User: What is the target? Its sequence and that of the starting nanobody follow.

Target: MKISTKTRMIIATCLILTASISYSQQLITGNILDDSGKQIAFASVIEPETSFGTTTNKKGEFTLNIKKLPTKVTISSLNHIQKTIVVNSTENITVILQNRKKKKSSKE

Nanobody: DVQLVESGGGLVQPGGSLRLSCAASESIISLYFMAWYRQGPGEQRELVAVISIEGEAQYADSVKGRFTISRDNAKNMVYLLMSNLRPEDTAVYYCNRNGIGPWGQGTQVTVSS

Co-folded model of the target and the binder:
Amino acid sequence: MKISTKTRMIIATCLILTASISYSQQLITGNILDDSGKQIAFASVIEPETSFGTTTNKKGEFTLNIKKLPTKVTISSLNHIQKTIVVNSTENITVILQNRKKKKSSKE
Amino acid sequence: DVQLVESGGGLVQPGGSLRLSCAASESIISLYFMAWYRQGPGEQRELVAVISIEGEAQYADSVKGRFTISRDNAKNMVYLLMSNLRPEDTAVYYCNRNGIGPWGQGTQVTVSS
Repeated sequence: MKISTKTRMIIATCLILTASISYSQQLITGNILDDSGKQIAFASVIEPETSFGTTTNKKGEFTLNIKKLPTKVTISSLNHIQKTIVVNSTENITVILQNRKKKKSSKE
Repeated sequence: DVQLVESGGGLVQPGGSLRLSCAASESIISLYFMAWYRQGPGEQRELVAVISIEGEAQYADSVKGRFTISRDNAKNMVYLLMSNLRPEDTAVYYCNRNGIGPWGQGTQVTVSS
């Protein structure tokens, strides 16, 4: 049975979509704490290579889809020093951010 | 993909005010935390303000008391009201879904005496 050009294009498109779905099956979970052990809400958890990411909830917890491991993940939050880590597995991770040192307020 | 377009930047004197706007192409912002970032010359992009889905706002210490983030989900808009501007606030400002997706062009804010 001959396959038309339009059918070949549709099949190729479907194959591209399924490959993309395969790469999105890995989940990384974790929580973000400050240097006193307090949970950090609303922290950004980004995979820099793809710019995909997520945000921690009020309990400092996150879930992030990753295409493949190992990968780099950058964690940032208001008033904390940004941290980039290498994630090697899908096991739950705990990341501790250091508080950014306060500068004196700029008064004249 | 949803497009976010920043506007409202400009040249302003120290102590001045600006209101930045972020227009979304879809009603996507009602489903996401939204944030403003800024990137000064030679610096890494810095998170400035975050607003939750419910409208709860948080700010970097460097801007607390001077900046106000808000959202208008009916208009697909996010705003950053900046007051008492200082030269160190000079940067390109970006709105984003908390760092997700490609970065747009941003809007330049220049605070100069």

Model: It is a TonB-dependent receptor from a Flavobacteriaceae bacterium, possibly just one domain of it. The site includes target strand residues F42, A43, S44, I46, S51, T55 and S76, and loop residues S77, L78 and N79. Nanobody numbering is sequential along the chain. All structures and binding effects here are computed, not measured.

User: Each step mutates the best nanobody so far, the parent. What does E56W/G99S do?

Model: In CDR2, E56 lies against target F42 and forms a salt bridge with target K58; in CDR3, G99 grazes target I46. Computed binding goes down, and the model cannot place the nanobody reliably. Losing the charge pair or the glycine's flexibility could be responsible, but this step cannot separate them.

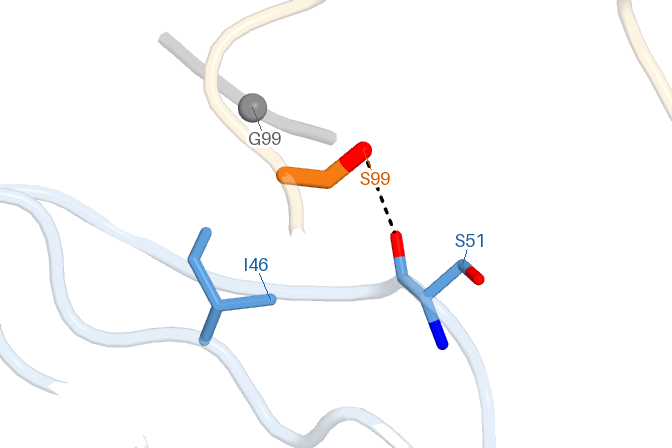
G99S near target I46 and S51, with the old residue gray, the new one orange and target residues blue. In every panel, a dashed line is a polar contact in that particular model; the text goes by what most predictions agree on, which may be fewer bonds.

User: What about Y59N?

Model: Y59, in CDR2, hydrogen-bonds through its backbone to target N79. Predicted binding is about the same, so the parent stays. Asparagine only brushes target L78 and N79, suggesting that neither the ring nor that bond contributes much.

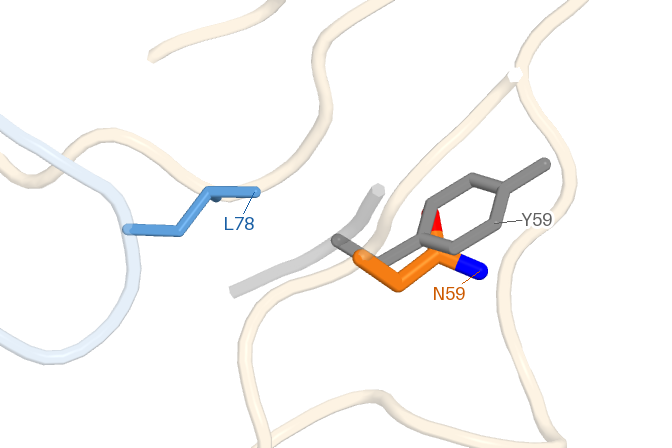
Y59N beside target L78.

User: And Q58L, next door?

Model: Q58 rests on target F42. The mutant is level with the parent by the score and is not kept. Leucine also rests on F42, while the nanobody's V50 loses its contact there, so the greasier side chain may merely redistribute the packing.

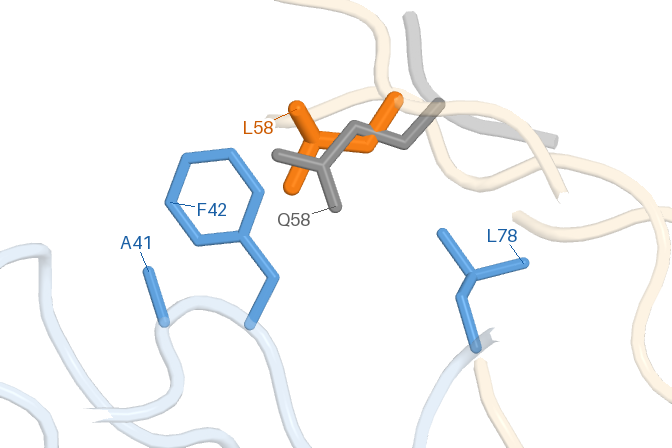
Q58L with target A41, F42 and L78.

User: How does Y59M fare?

Model: It replaces the tyrosine whose backbone bonds to target N79. Again, computed binding hardly moves. Methionine skims target L78 and N79, and nanobody V50 comes off target F42. With polar and hydrophobic replacements faring alike, position 59 seems tolerant.

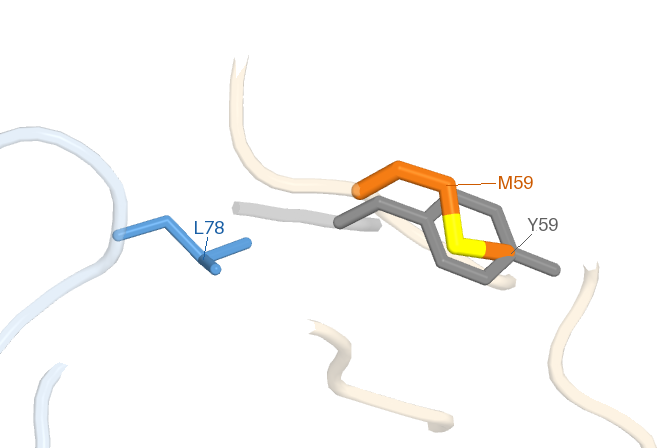
Y59M beside target L78.

User: What happens with N98Y?

Model: N98, in CDR3, hydrogen-bonds to target T55 and, through its backbone, to target S44. The mutant is a far better predicted binder and becomes the parent. Tyrosine keeps the S44 bond, adds one to the backbone of target F42, and packs against A43, S44 and T55. A flat ring with a polar tip probably suits these small strand residues, covering them while bonding to exposed backbone. The gain comes even though nanobody V50, S52 and E56 no longer pack against F42.

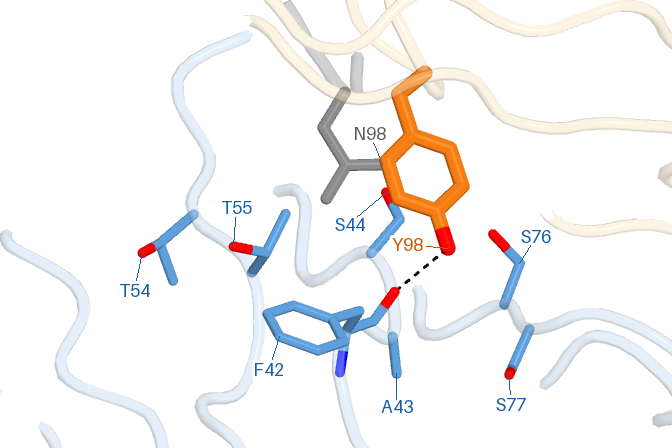
N98Y among target F42, A43, S44 and T55.

User: What does Y98Q do to this parent?

Model: It removes the ring lying over target A43, S44 and T55. Computed binding goes down sharply. Glutamine retains the hydrogen bonds to the F42 backbone and S44, but packs only against S44. The bonds alone therefore seem insufficient without the ring's broad contact.

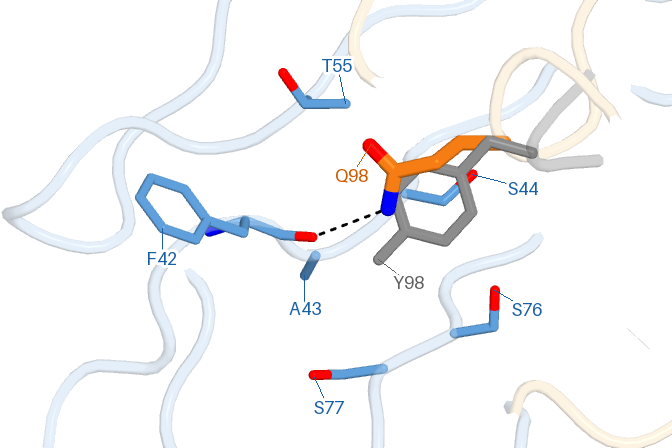
Y98Q with target F42, A43, S44 and T55.

User: And G99Y?

Model: G99 sits lightly against target S44 and I46. This mutation is predicted to impair binding severely. The new tyrosine packs against target I46 and G53, but nanobody Y98 loses target A43. The added contacts may come at the cost of a loop shape that seats Y98.

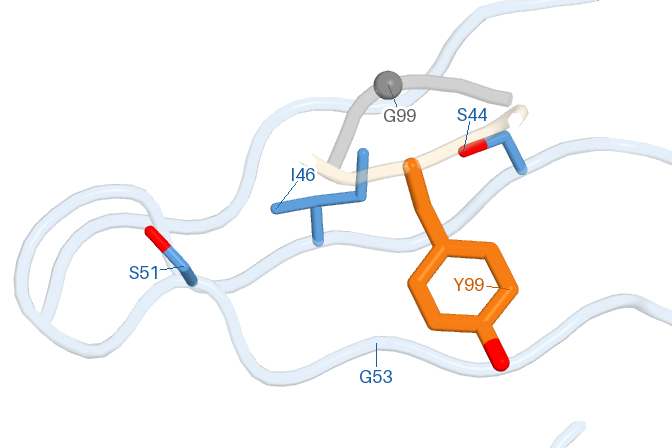
G99Y near target S44, I46, S51 and G53.

User: How about Y98W?

Model: Y98 bonds to the target's F42 backbone and S44, and covers A43, S44 and T55. The mutant is far inferior by the score. Tryptophan packs against F42, S44 and T55, but both hydrogen bonds disappear and the nanobody shifts. A wider ring without the hydroxyl apparently cannot settle in the same way.

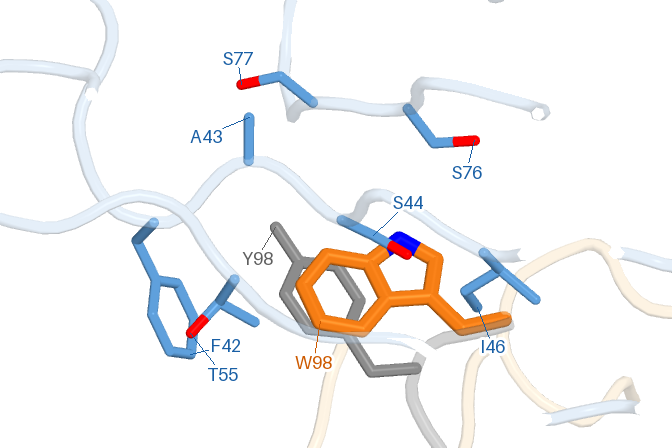
Y98W with target F42, A43, S44 and T55.

User: What comes of Y98K/G99Y?

Model: It replaces both the tyrosine over target A43, S44 and T55 and the glycine near I46. This design is much less likely to bind, by the model, and has no dependable docking position. G99Y is already very costly alone, so lysine's share is unknown.

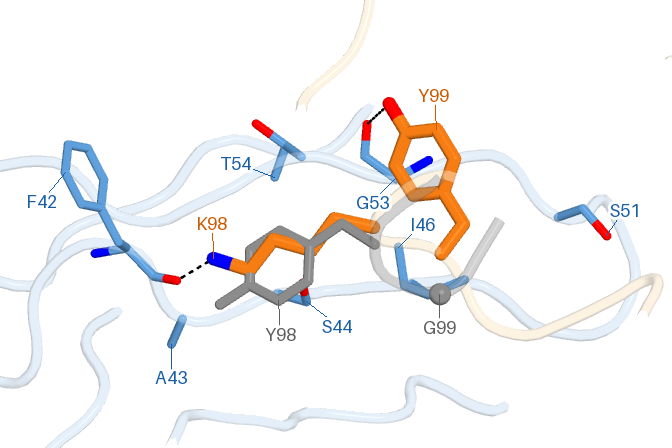
Y98K/G99Y near target F42, S44, I46 and G53.

User: And Y98I/I100E?

Model: Y98 has its usual contacts around target S44, and I100, also in CDR3, leans on target S51. Computed binding drops steeply, with no trustworthy arrangement of the complex. Isoleucine lacks the ring and hydroxyl, and glutamate puts a charge where a hydrophobic side chain sits; either could hurt.

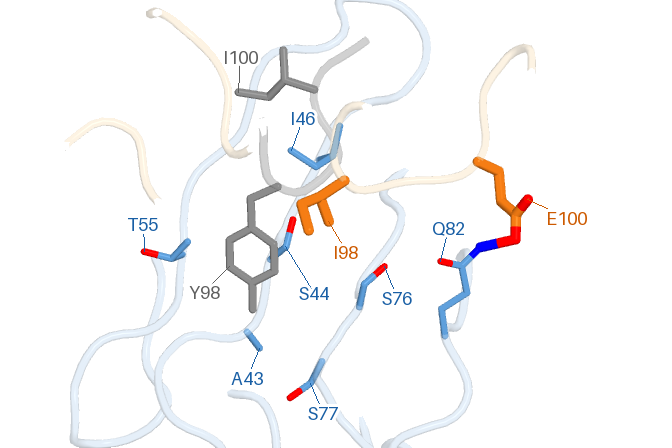
Y98I/I100E near target S44, I46, T55 and S76.

User: What does G99N do?

Model: It adds a polar side chain to the glycine that grazes target S44 and I46. The result is a poorer predicted binder, though the loss is smaller than with tyrosine. Asparagine makes only faint contact with target T74, S76 and Q82, probably too little to repay the lost flexibility.

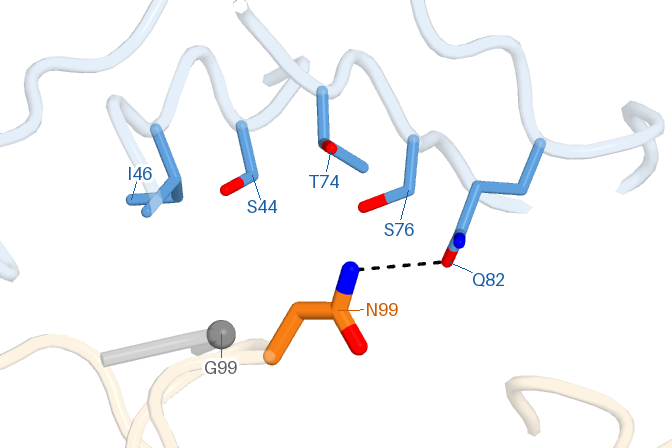
G99N with target S44, I46, T74, S76 and Q82.

User: What about F33N/Y59A?

Model: F33, in CDR1, packs against target F42, while Y59 now only skims target L78 and N79. Computed binding goes up, and both mutations enter the parent. N33 still meets F42, and A59 brushes L78. Nanobody V50 and Y98 gain packing against F42, although Y98 loses A43. A smaller residue at 33 may let them close around the target's ring, but neither mutation is tested alone.

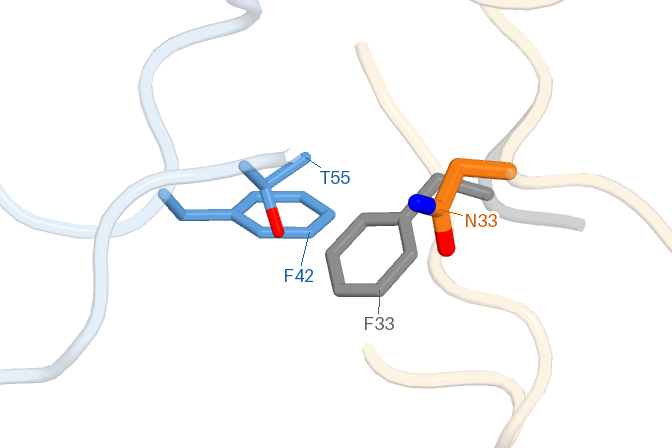
F33N with target F42 and T55.

User: How does Y98W fare in this background?

Model: Here Y98 packs against target F42, S44 and T55, with both its hydrogen bonds intact. The swap is again predicted to impair binding greatly. Tryptophan keeps the S44 bond and packs against F42 and S44, but loses T55 and the bond to the F42 backbone. That bond is missing in both tryptophan designs, which suggests the hydroxyl matters.

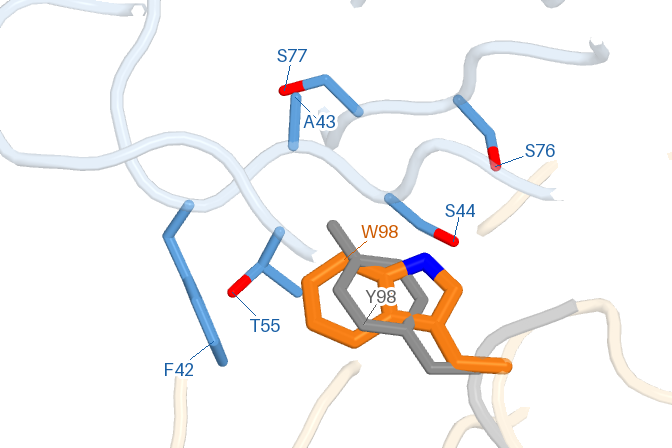
Y98W with target F42, S44 and T55.

User: And Y98N/I100Y?

Model: This restores the original asparagine in place of the ring on target F42, S44 and T55, and replaces the isoleucine on target S51. The pair is far inferior by the score, and its placement is uncertain. Undoing N98Y could explain that, so little can be said about tyrosine at 100.

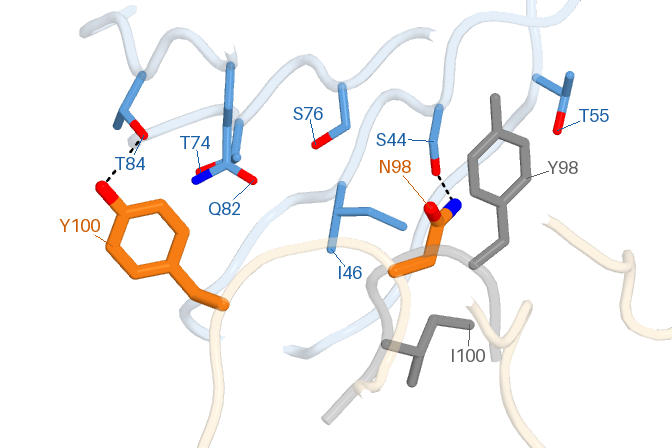
Y98N/I100Y near target S44, I46, T55 and S76.

User: What happens with Y98R/G99K?

Model: Y98 spans target F42, S44 and T55, and G99 lightly touches I46. Computed binding falls a long way. The nanobody moves: arginine packs against target T55 and bonds to its backbone, while lysine grazes G53. These long, charged side chains seem unable to preserve the hold on F42 and S44, though their separate effects are unknown.

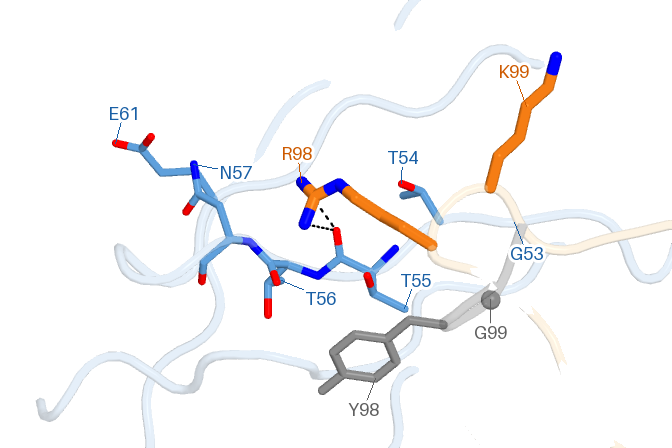
Y98R/G99K near target G53, T54 and T55, with the old nanobody overlaid on the new pose.

User: How about V50M/G99Y?

Model: V50, in CDR2, packs against target F42 and L78, and G99 sits near I46. The mutant is a much poorer predicted binder. Methionine keeps both of valine's contacts, Y99 finds no stable partner, and nanobody N33 loses F42. Given its earlier result, G99Y is the likelier cause, but methionine is not tested alone.

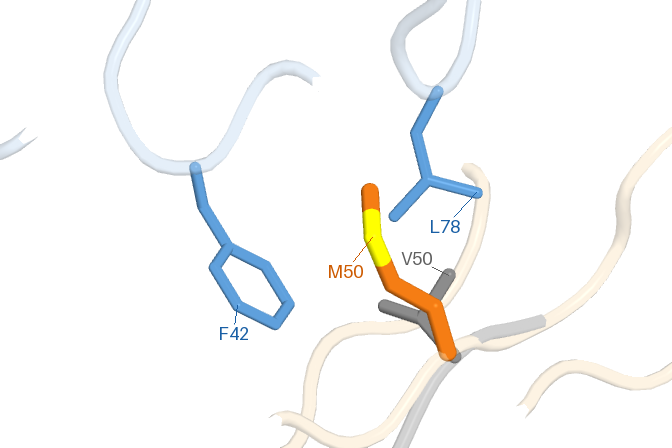
V50M with target F42 and L78.

User: What does I29V do?

Model: I29, in CDR1, has no lasting contact with the target. The mutation is predicted to improve binding and is kept. Valine has no such contact either, but nanobody Y37 gains a hydrogen bond to target S76, and Y98 regains A43. The effect is presumably indirect; the contacts do not show how it arises.

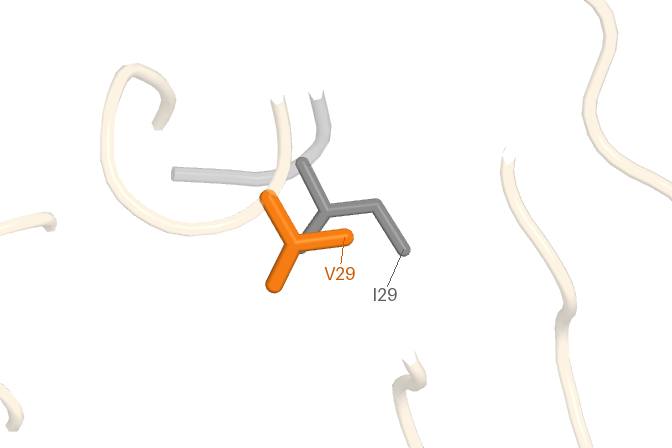
I29V, with no target residue close enough to be drawn.

User: Which design is best overall?

Model: The one carrying I29V/F33N/Y59A/N98Y. It is a far better predicted binder than the starting nanobody, and the model is confident about its interface.

Its sequence is: DVQLVESGGGLVQPGGSLRLSCAASESIVSLYNMAWYRQGPGEQRELVAVISIEGEAQAADSVKGRFTISRDNAKNMVYLLMSNLRPEDTAVYYCNRYGIGPWGQGTQVTVSS

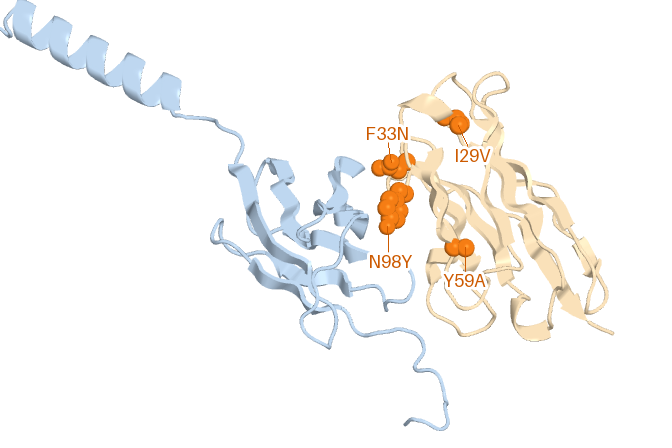
The final complex, with the target pale blue, the nanobody pale orange and side chains that differ from the start as orange spheres.

User: So what does this target want from a binder?

Model: Above all, the predictions favor tyrosine at nanobody position 98, with its ring over target F42, A43, S44 and T55 and hydrogen bonds to the F42 backbone and S44. Glutamine keeps the bonds with less packing, tryptophan packs but misses the F42 bond, and both fare much worse. Glycine is favored at 99. Isoleucine at 100 lies against target I46 and S51, though it is never changed alone.

Around target F42 and L78, the best design uses modest side chains: N33 and S52 on F42, V50 on both, and Q58 on L78. In the nanobody framework, L47 covers target S77 and L78, E46 meets R100, and Y37 and D61 hydrogen-bond to S76 and N79 respectively; none of these four is varied. Position 59 appears tolerant, 58 accepts leucine in the starting design, and valine is favored over isoleucine at 29, away from the interface.

The predictions argue against replacing Y98 or adding a side chain at 99, especially a bulky one, even when doing so creates new contacts.